The target was a bacterial protein containing a HicB-like antitoxin domain, from a toxin-antitoxin system. Its site spanned a stretch of strands and loops, a neighboring helix and a helical region near the C-terminus.

Target sequence: MPKYVYPAIFDPNEHGGYTVTFPDLPGCVTEGDTLDEALKMAAEAMALHLYGMEEDGDEIPVPSNPVEVKLPEDASPGAFVTLIQARTEPIRDETQNRAIKKTLTIPKWLNDAAEKEGINFSQVLQYALKEQLGFVDKHFFNRYMMD

The starting design was a helical minibinder of 83 residues: GIEELKKLFEKFKKAAKDPEKFQKYAKELVRLTRDVSVEDLEEFMEMVKDYAENSDDSEETKKYVKDNLYGILFLVLQKKRRQ

Structure prediction before any mutation:
């Protein structure tokens, strides 16, 4: 699975969370209100930024060695460097839109109820998988990034 | 609010090709959008999109704005909608 790993600077903000910047990706900036949220937002921001670079044919910067990353002069006390991992493959695969078949077994009562309601099994499965995987909403992304 | 975002946007245009200034302004942008409504942020994002598509500024400046601001604003908006 193709993955990117870049150092990020987590700088405490006045709201109990962190502002996240990437020394190698100057346009990639985000924040979270907790450490956990900041980690999630950092991975999402990095994935979207790198996806955009891939789509534009831009050169992908070589990641800095995290031990060589210097904190900015205006860094808050408690700022630190960590590594962020992200994948662009899920976004890219979705835009290429190659479908495959999956054979599944579900309880008969559930199948019968879903058929009576006219539920599209493929669409429900895709939605549930995207939620589990943490994918960005493609329609929303395309409206603001690709359209 | 929105007026502060517009002033900062003018600074981004002038900071094209200066990664240190851009990153400084990007951190300020993220901080300012914290207190901006979803509706105002959406209007600001449409303004940025319109600039990137229709402005008479150089293609280099317009690409710089597109490549670096859309992702930041998209995630800010996404975070606000989760809350």
């Amino acid at each position: 699975m193709p993955k990117y790993v870049y150092p990020a600077i987590f700088d405490p903000n006045e709201h109990g969370g962190y502002t996240v910047t990437f020394p190698d990706l100057p346009g990639c900036v985000t924040e979270g209100d907790t450490l956990d949220e900041a980690l999630k937002m950092a991975a999402e921001a990095m994935a979207l930024h790198l996806y955009g670079m891939e789509e534009d044919g831009d050169e992908i910067p070589v990641p800095s060695n995290p031990v060589e990353v210097k904190l900015p002069e205006d860094a808050s006390p408690g700022a630190f460097v960590t590594l962020i991992q992200a994948r662009t493959e899920p976004i890219r695969d979705e835009t290429q839109n190659r479908a495959i078949k999956k054979t599944l077994t579900i309880p008969k009562w559930l199948n019968d109820a879903a058929e009576k309601e006219g539920i599209n099994f493929s669409q429900v499965l895709q939605y549930a998988l995207k939620e589990q995987l943490g994918f960005v909403d493609k329609h929303f992304f395309n409206r603001y990034m690709m359209d | 609010g929105i007026e502060e975002l517009k002033k900062l946007f003018e600074k981004f245009k002038k900071a094209a090709k200066d990664p240190e200034k851009f990153q400084k302004y990007a951190k300020e942008l993220v901080r300012l959008t914290r207190d901006v409504s979803v509706e105002d942020l959406e209007e600001f994002m449409e303004m940025v999109k319109d600039y990137a598509e229709n402005s008479d500024d150089s293609e280099e400046t317009k690409k710089y704005v597109k490549d670096n601001l859309y992702g930041i604003l998209f995630l800010v908006l996404q975070k606000k909608r989760r809350q």

Every structure and binding outcome here came from prediction, and nothing was measured. A script chose the mutations, making each candidate from the current lead, the best design up to that point. At the start, the binder's helix 2 lay along the target's strands, helix 4 crossed the neighboring helix, and helix 3 reached the C-terminal region.

The first candidate combined E53I, D67E and K79P. Binder E53 had grazed target D147, binder D67 had sat near the target's like-charged D56 and D58, and binder K79 had formed a salt bridge with target D33 while resting against E37 and M41. The candidate underperformed badly in silico and could not be placed reliably on the target. Proline probably disturbed helix 4 as well as removing a charge, though its effect was not isolated.

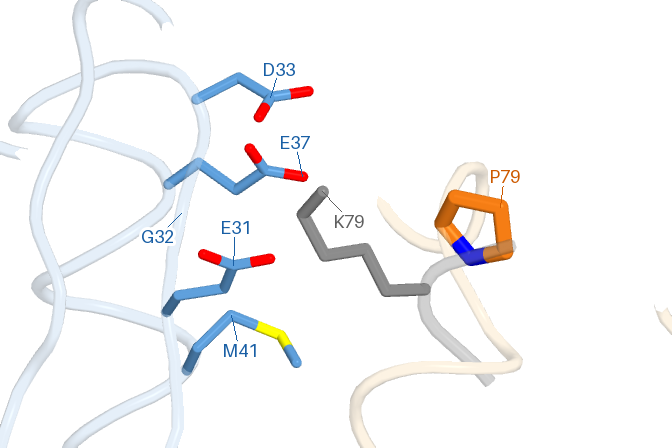
K79P near target D33, E37 and M41, with the old side chain in gray, the new one in orange and target residues in blue. Dashes in these pictures mark polar contacts in a single prediction; the text follows the consensus of the predictions, so the two can differ.

Next came Q23A and K63Q. The original glutamine had touched target T21 and hydrogen-bonded to the backbone of target F22, while the lysine had paired with target D56 and D58. This pair underperformed in silico, with no dependable docking. Losing either set of polar contacts could have been responsible.

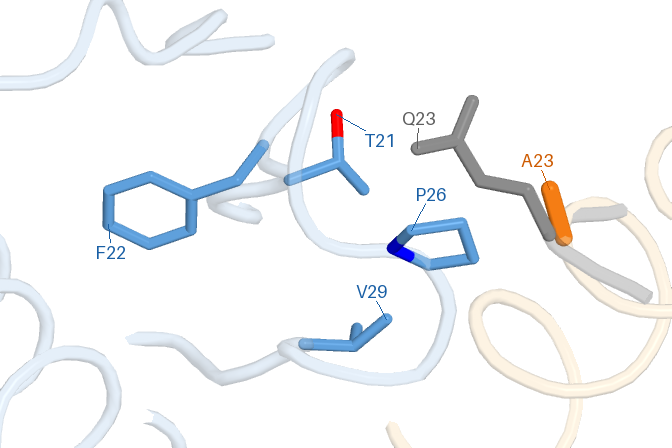
Q23A beside target T21 and F22.

R34K, F74I and K79M altered an arginine that met target H15, E31 and D33, a phenylalanine against target L48 and F140, and the lysine paired with target D33. In silico, the trio underperformed by a wide margin. Its placement was too uncertain to show new contacts, but the lost ring and lost charge were both plausible causes.

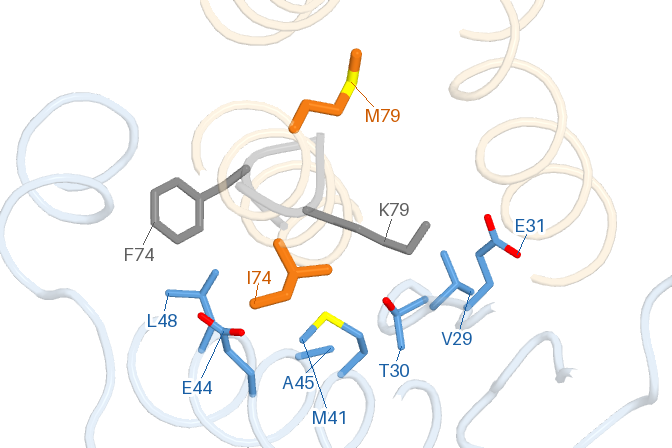
F74I and K79M with target E31, M41, E44 and L48.

P19I replaced a proline resting on target P26, and K49H a lysine that skimmed target R143 and D147. The result underperformed in silico. Isoleucine kept the proline's contact and histidine reached target Y144, while binder Q23 slipped off target T21. These shifts offered no clear explanation.

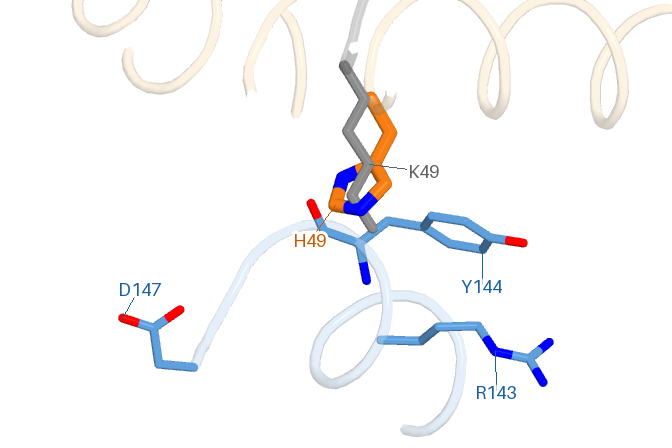
K49H near target R143, Y144 and D147.

N68T, F74Y and K79R all fell in helix 4, where the asparagine had touched target G27, the phenylalanine target L48 and F140, and the lysine target D33, E37 and M41. This candidate outperformed the start in silico and became the current lead. Threonine and tyrosine kept their predecessors' partners, while arginine formed salt bridges with target E31, D33 and E37. Its broad, charged tip may have suited that acidic cluster, but the gain belonged to the three mutations together.

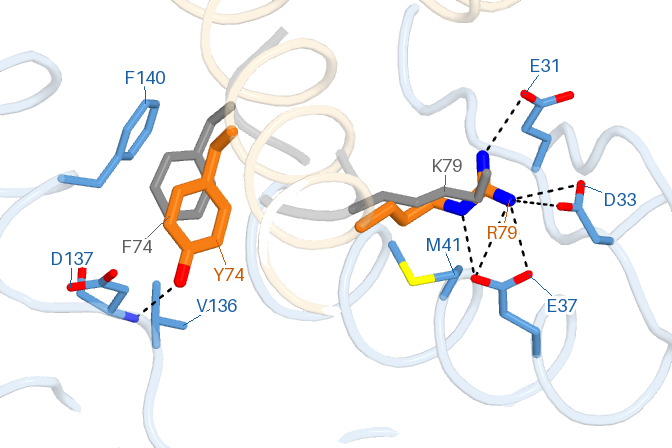
K79R and F74Y with target E31, D33, E37 and F140.

E46R, Y70F and Y74Q followed. Binder E46 had hydrogen-bonded to target Y144, binder Y70 had leaned on target Y144 and M145, and binder Y74 on target L48 and F140. The combination greatly underperformed in silico and yielded no trustworthy complex. Putting a polar glutamine against a hydrophobic surface may have hurt, as may the charge reversal at binder position 46.

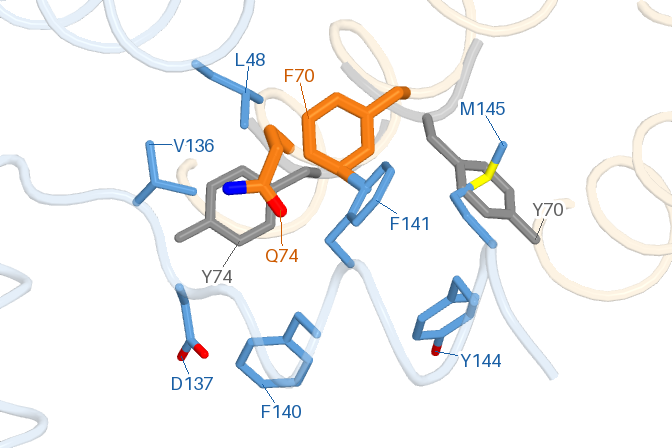
Y74Q and Y70F among target L48, F140, Y144 and M145.

G71R came alone, at a helix 4 glycine that only brushed target L48. It outperformed the current lead in silico and was carried forward. The arginine lay against target L48 and H49, and binder R79 gained a hydrogen bond to the backbone of target E31. The long side chain probably filled space that glycine had left empty.

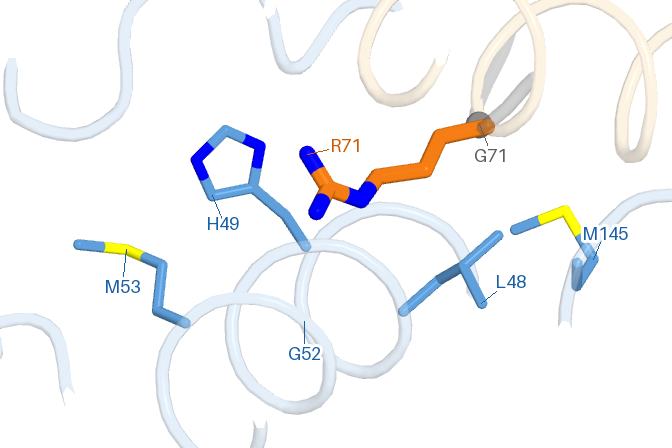
G71R beside target L48 and H49.

M45Y and R71V changed a helix 3 methionine touching target F140 and Y144, and the arginine on target L48 and H49. Together they underperformed sharply in silico. Tyrosine hydrogen-bonded to the backbone of target Y144 and M145, while valine touched target A45 and L48 but no longer H49. Valine's short reach and poor fit in helices were possible causes, though tyrosine could have contributed.

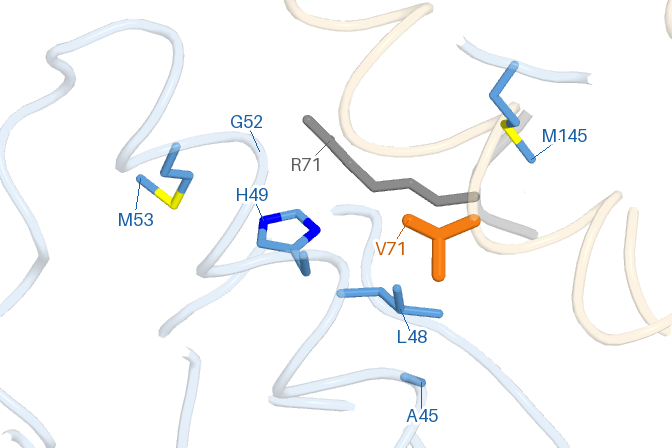
R71V with target A45, L48 and H49.

Another candidate paired K63G, at a lysine bridging to target D56, with R71E, at the same arginine on target L48 and H49. It underperformed in silico. Glutamate kept both neighbors, adding a hydrogen bond to target H49 and contact with M145, but glycine held no lasting contact. The lost salt bridge, a looser helix or extra negative charge near an acidic target might explain this.

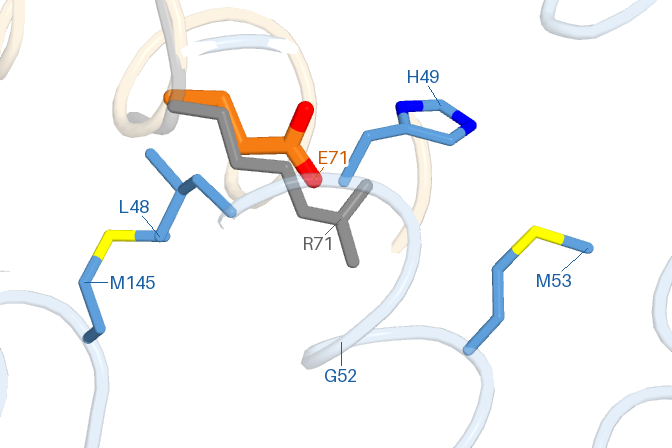
R71E near target L48, H49 and M145.

M45F exchanged the methionine against target F140 and Y144 for an aromatic ring. In silico it roughly matched the current lead and was not kept. Phenylalanine met the same partners, suggesting that either hydrophobic side chain would serve.

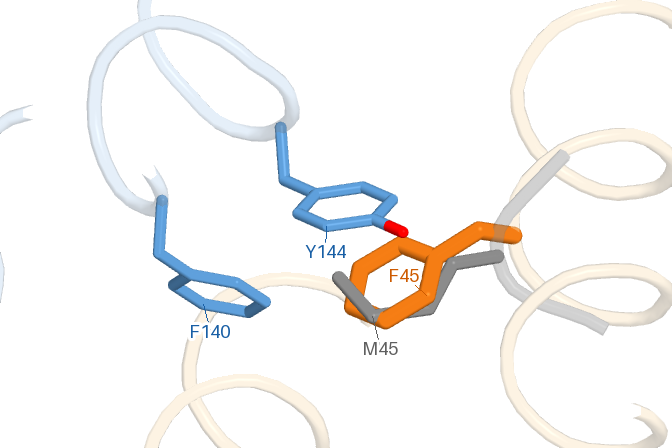
M45F beside target F140 and Y144.

R34H, Y74F and R79K came next. Binder R34 had engaged target H15, E31 and D33; binder Y74 had nestled among target L48, V136, F140 and F141; and binder R79 had bridged the acidic cluster. The candidate ran about level in silico, leaving the current lead in place. Histidine kept only target H15, phenylalanine kept the hydrophobic contacts, and lysine still paired with target E31 and D33. Apparently the tyrosine hydroxyl was dispensable here, and lysine could supply the charge.

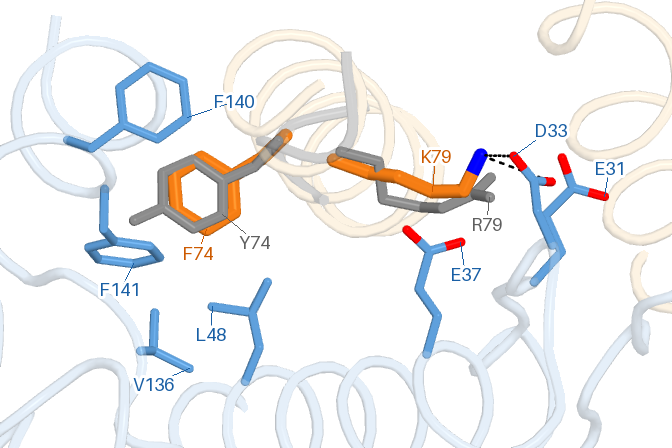
R79K and Y74F with target E31, D33, L48 and F140.

R79M, on its own, replaced the arginine that paired with target E31, D33 and E37. It underperformed heavily in silico. Methionine still lay against target E31 and M41, but the salt bridges and backbone hydrogen bond were gone. This was the cleanest evidence that the position needed positive charge as well as length.

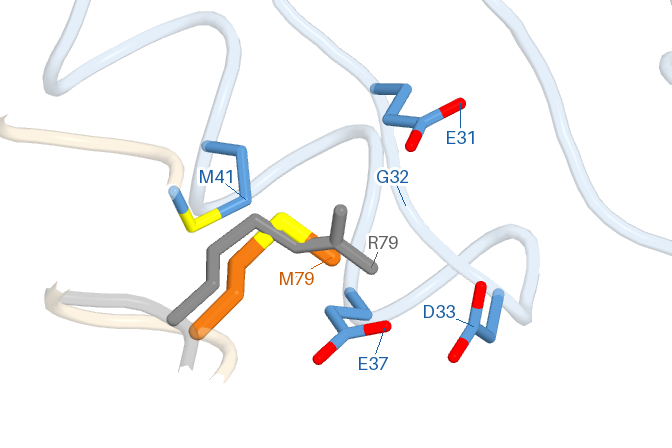
R79M facing target E31, D33, E37 and M41.

In helix 2, Q23L and A26M changed a glutamine that touched target T21 and hydrogen-bonded to the backbone of G27, and an alanine against target G27 and V29. The pair underperformed severely in silico. Leucine only skimmed target T21 and V29, while methionine kept alanine's partners. The missing hydrogen bond or crowding by methionine may have been the cause.

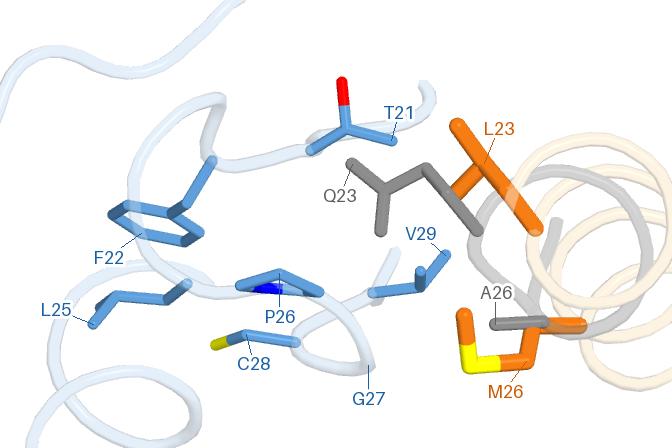
Q23L and A26M along target T21, G27 and V29.

P19E, R71G and R79K replaced the proline on target P26, the arginine on target L48 and H49, and the arginine in the acidic cluster. In silico, this candidate underperformed by a long way. Glutamate stayed on target P26, glycine hardly reached target L48, and lysine kept a salt bridge only to target D33. Since lysine had been tolerated earlier, emptying binder position 71 seemed a likelier cause, with P19E's share unknown.

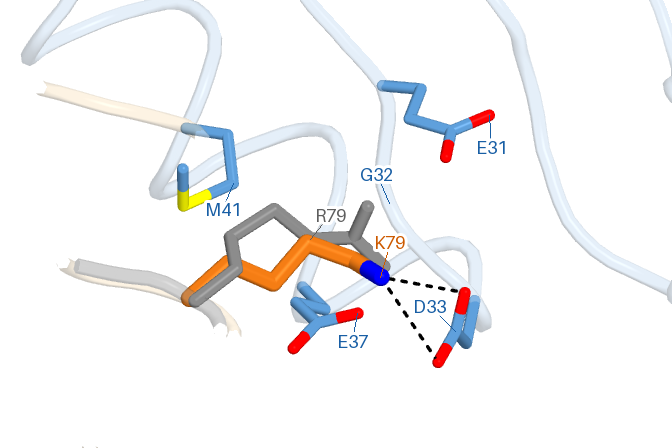
R79K near target E31, D33 and E37.

D67K reversed the charge of a helix 4 aspartate close to target D56. The outcome was essentially unchanged in silico, and the mutation was dropped. Lysine did turn the repulsion into a salt bridge with target D56, so the contacts did not explain the lack of gain.

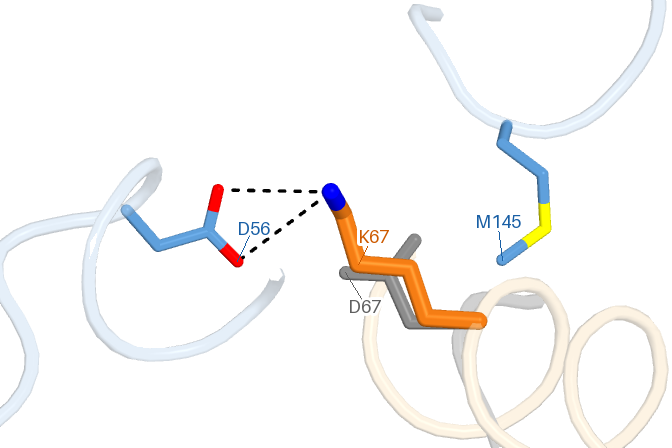
D67K with target D56 and M145.

Q23M, V30L and L75A altered the glutamine at target T21 and G27, a valine over target V29, T30 and E31, and a leucine seated among target M41, E44, A45 and L48. They underperformed badly in silico. Methionine touched target T21 and P26 without the hydrogen bond, the new leucine kept valine's partners, and alanine merely grazed target T30 and M41. A gap at binder position 75 was a likely contributor.

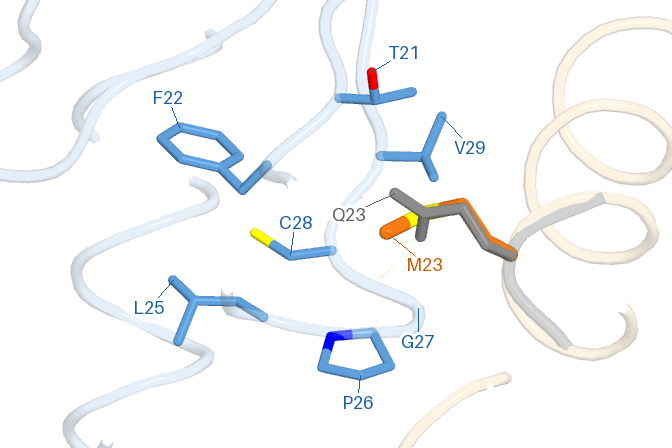
Q23M beside target T21, P26 and G27.

K63V and L75A changed the lysine paired with target D56 and that same leucine on the target's helix. The candidate greatly underperformed in silico. Valine found no stable partner and alanine again made only glancing contact, although binder R71 picked up a salt bridge to target D56. Two large losses sharing L75A pointed toward the leucine's bulk, without isolating it.

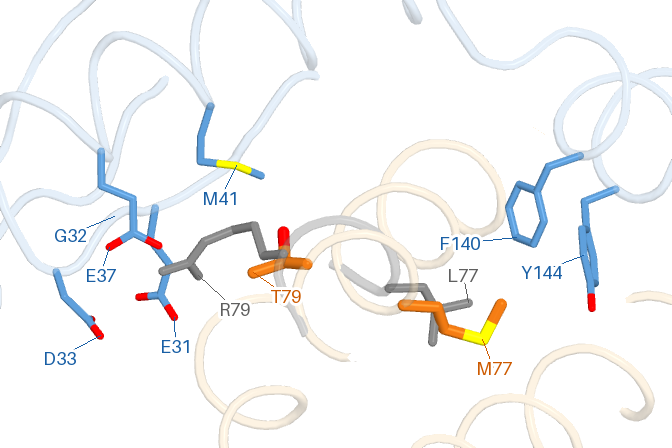
L75A among target M41, E44, A45 and L48.

A26V, L77M and R79T replaced the alanine on target G27 and V29, a leucine on target F140, and the arginine in the acidic cluster. This set underperformed in silico. Valine kept alanine's contacts, methionine made none consistently, and threonine scarcely reached target E37 and M41. The lost salt bridges again offered a likely reason.

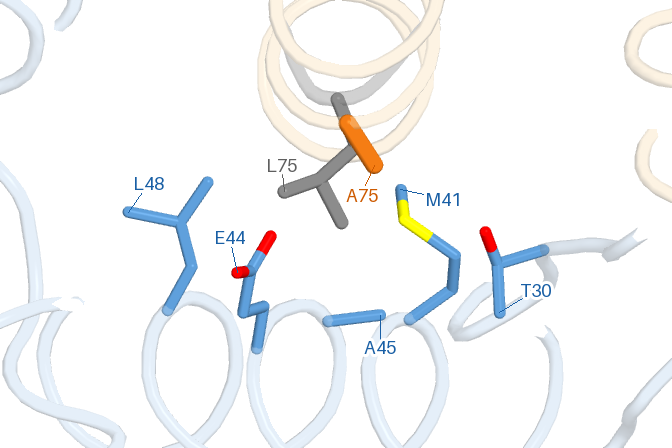
R79T and L77M with target E31, D33, E37 and F140.

F22Y changed a helix 2 phenylalanine with no persistent target contact, and Q78L a helix 4 glutamine that brushed target D137. The pair outperformed the current lead in silico and replaced it. Tyrosine lightly touched target G27, leucine settled against target F140, and binder E42 gained a salt bridge to target R143 and a hydrogen bond to Y144. Leucine on an aromatic ring was a plausible benefit, though neither mutation was tested alone.

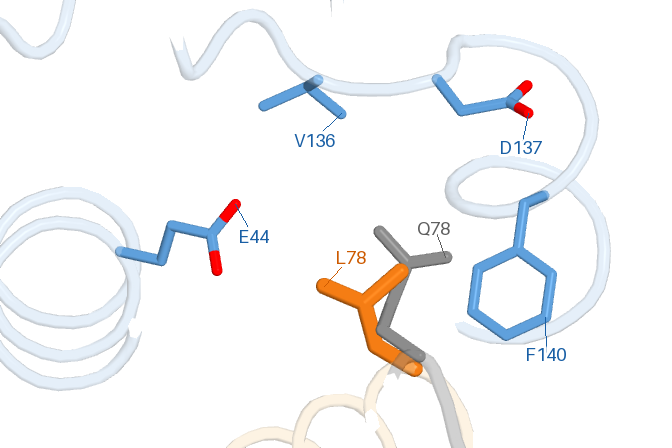
Q78L near target D137 and F140.

That candidate was the best overall. Carrying F22Y, N68T, G71R, F74Y, Q78L and K79R, it far outperformed the starting design in silico, with a confidently predicted interface.

Final sequence: GIEELKKLFEKFKKAAKDPEKYQKYAKELVRLTRDVSVEDLEEFMEMVKDYAENSDDSEETKKYVKDTLYRILYLVLLRKRRQ

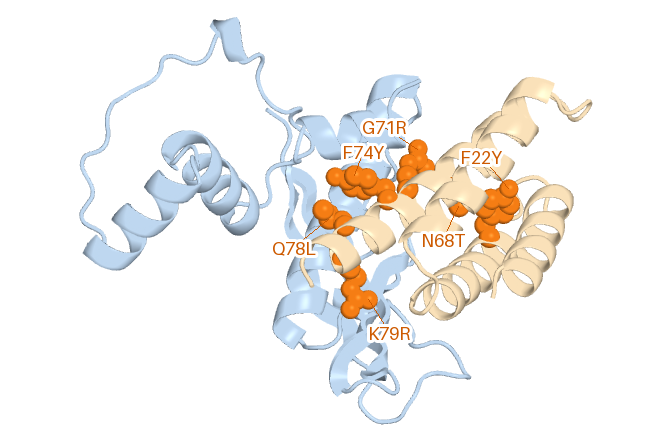
The whole final complex, with the target in pale blue, the binder in pale orange and side chains that differ from the start as orange spheres.

The predictions favored a binder anchored by helix 4. The firmest lessons came from single mutations: a positive side chain at binder position 79, facing target E31, D33 and E37, and arginine over glycine at binder position 71, reaching target L48 and H49. Combined mutations suggested keeping leucine at binder position 75 against the target's helix, with an aromatic ring at 74 and leucine at 78 near target F140. Along the target's strands, they tentatively favored a hydrogen-bonding glutamine at binder position 23 and a small residue at 26.

The predictions disfavored neutral residues at binder position 79 and, less certainly, shrinking 75, removing the ring at 74, replacing the lysine at 63, or introducing proline or glycine into helix 4. An extra salt bridge from binder position 67 brought no clear gain in predicted binding. Above all, the models favored positive charge at the target's acidic cluster and well-filled contacts across its hydrophobic helical surface.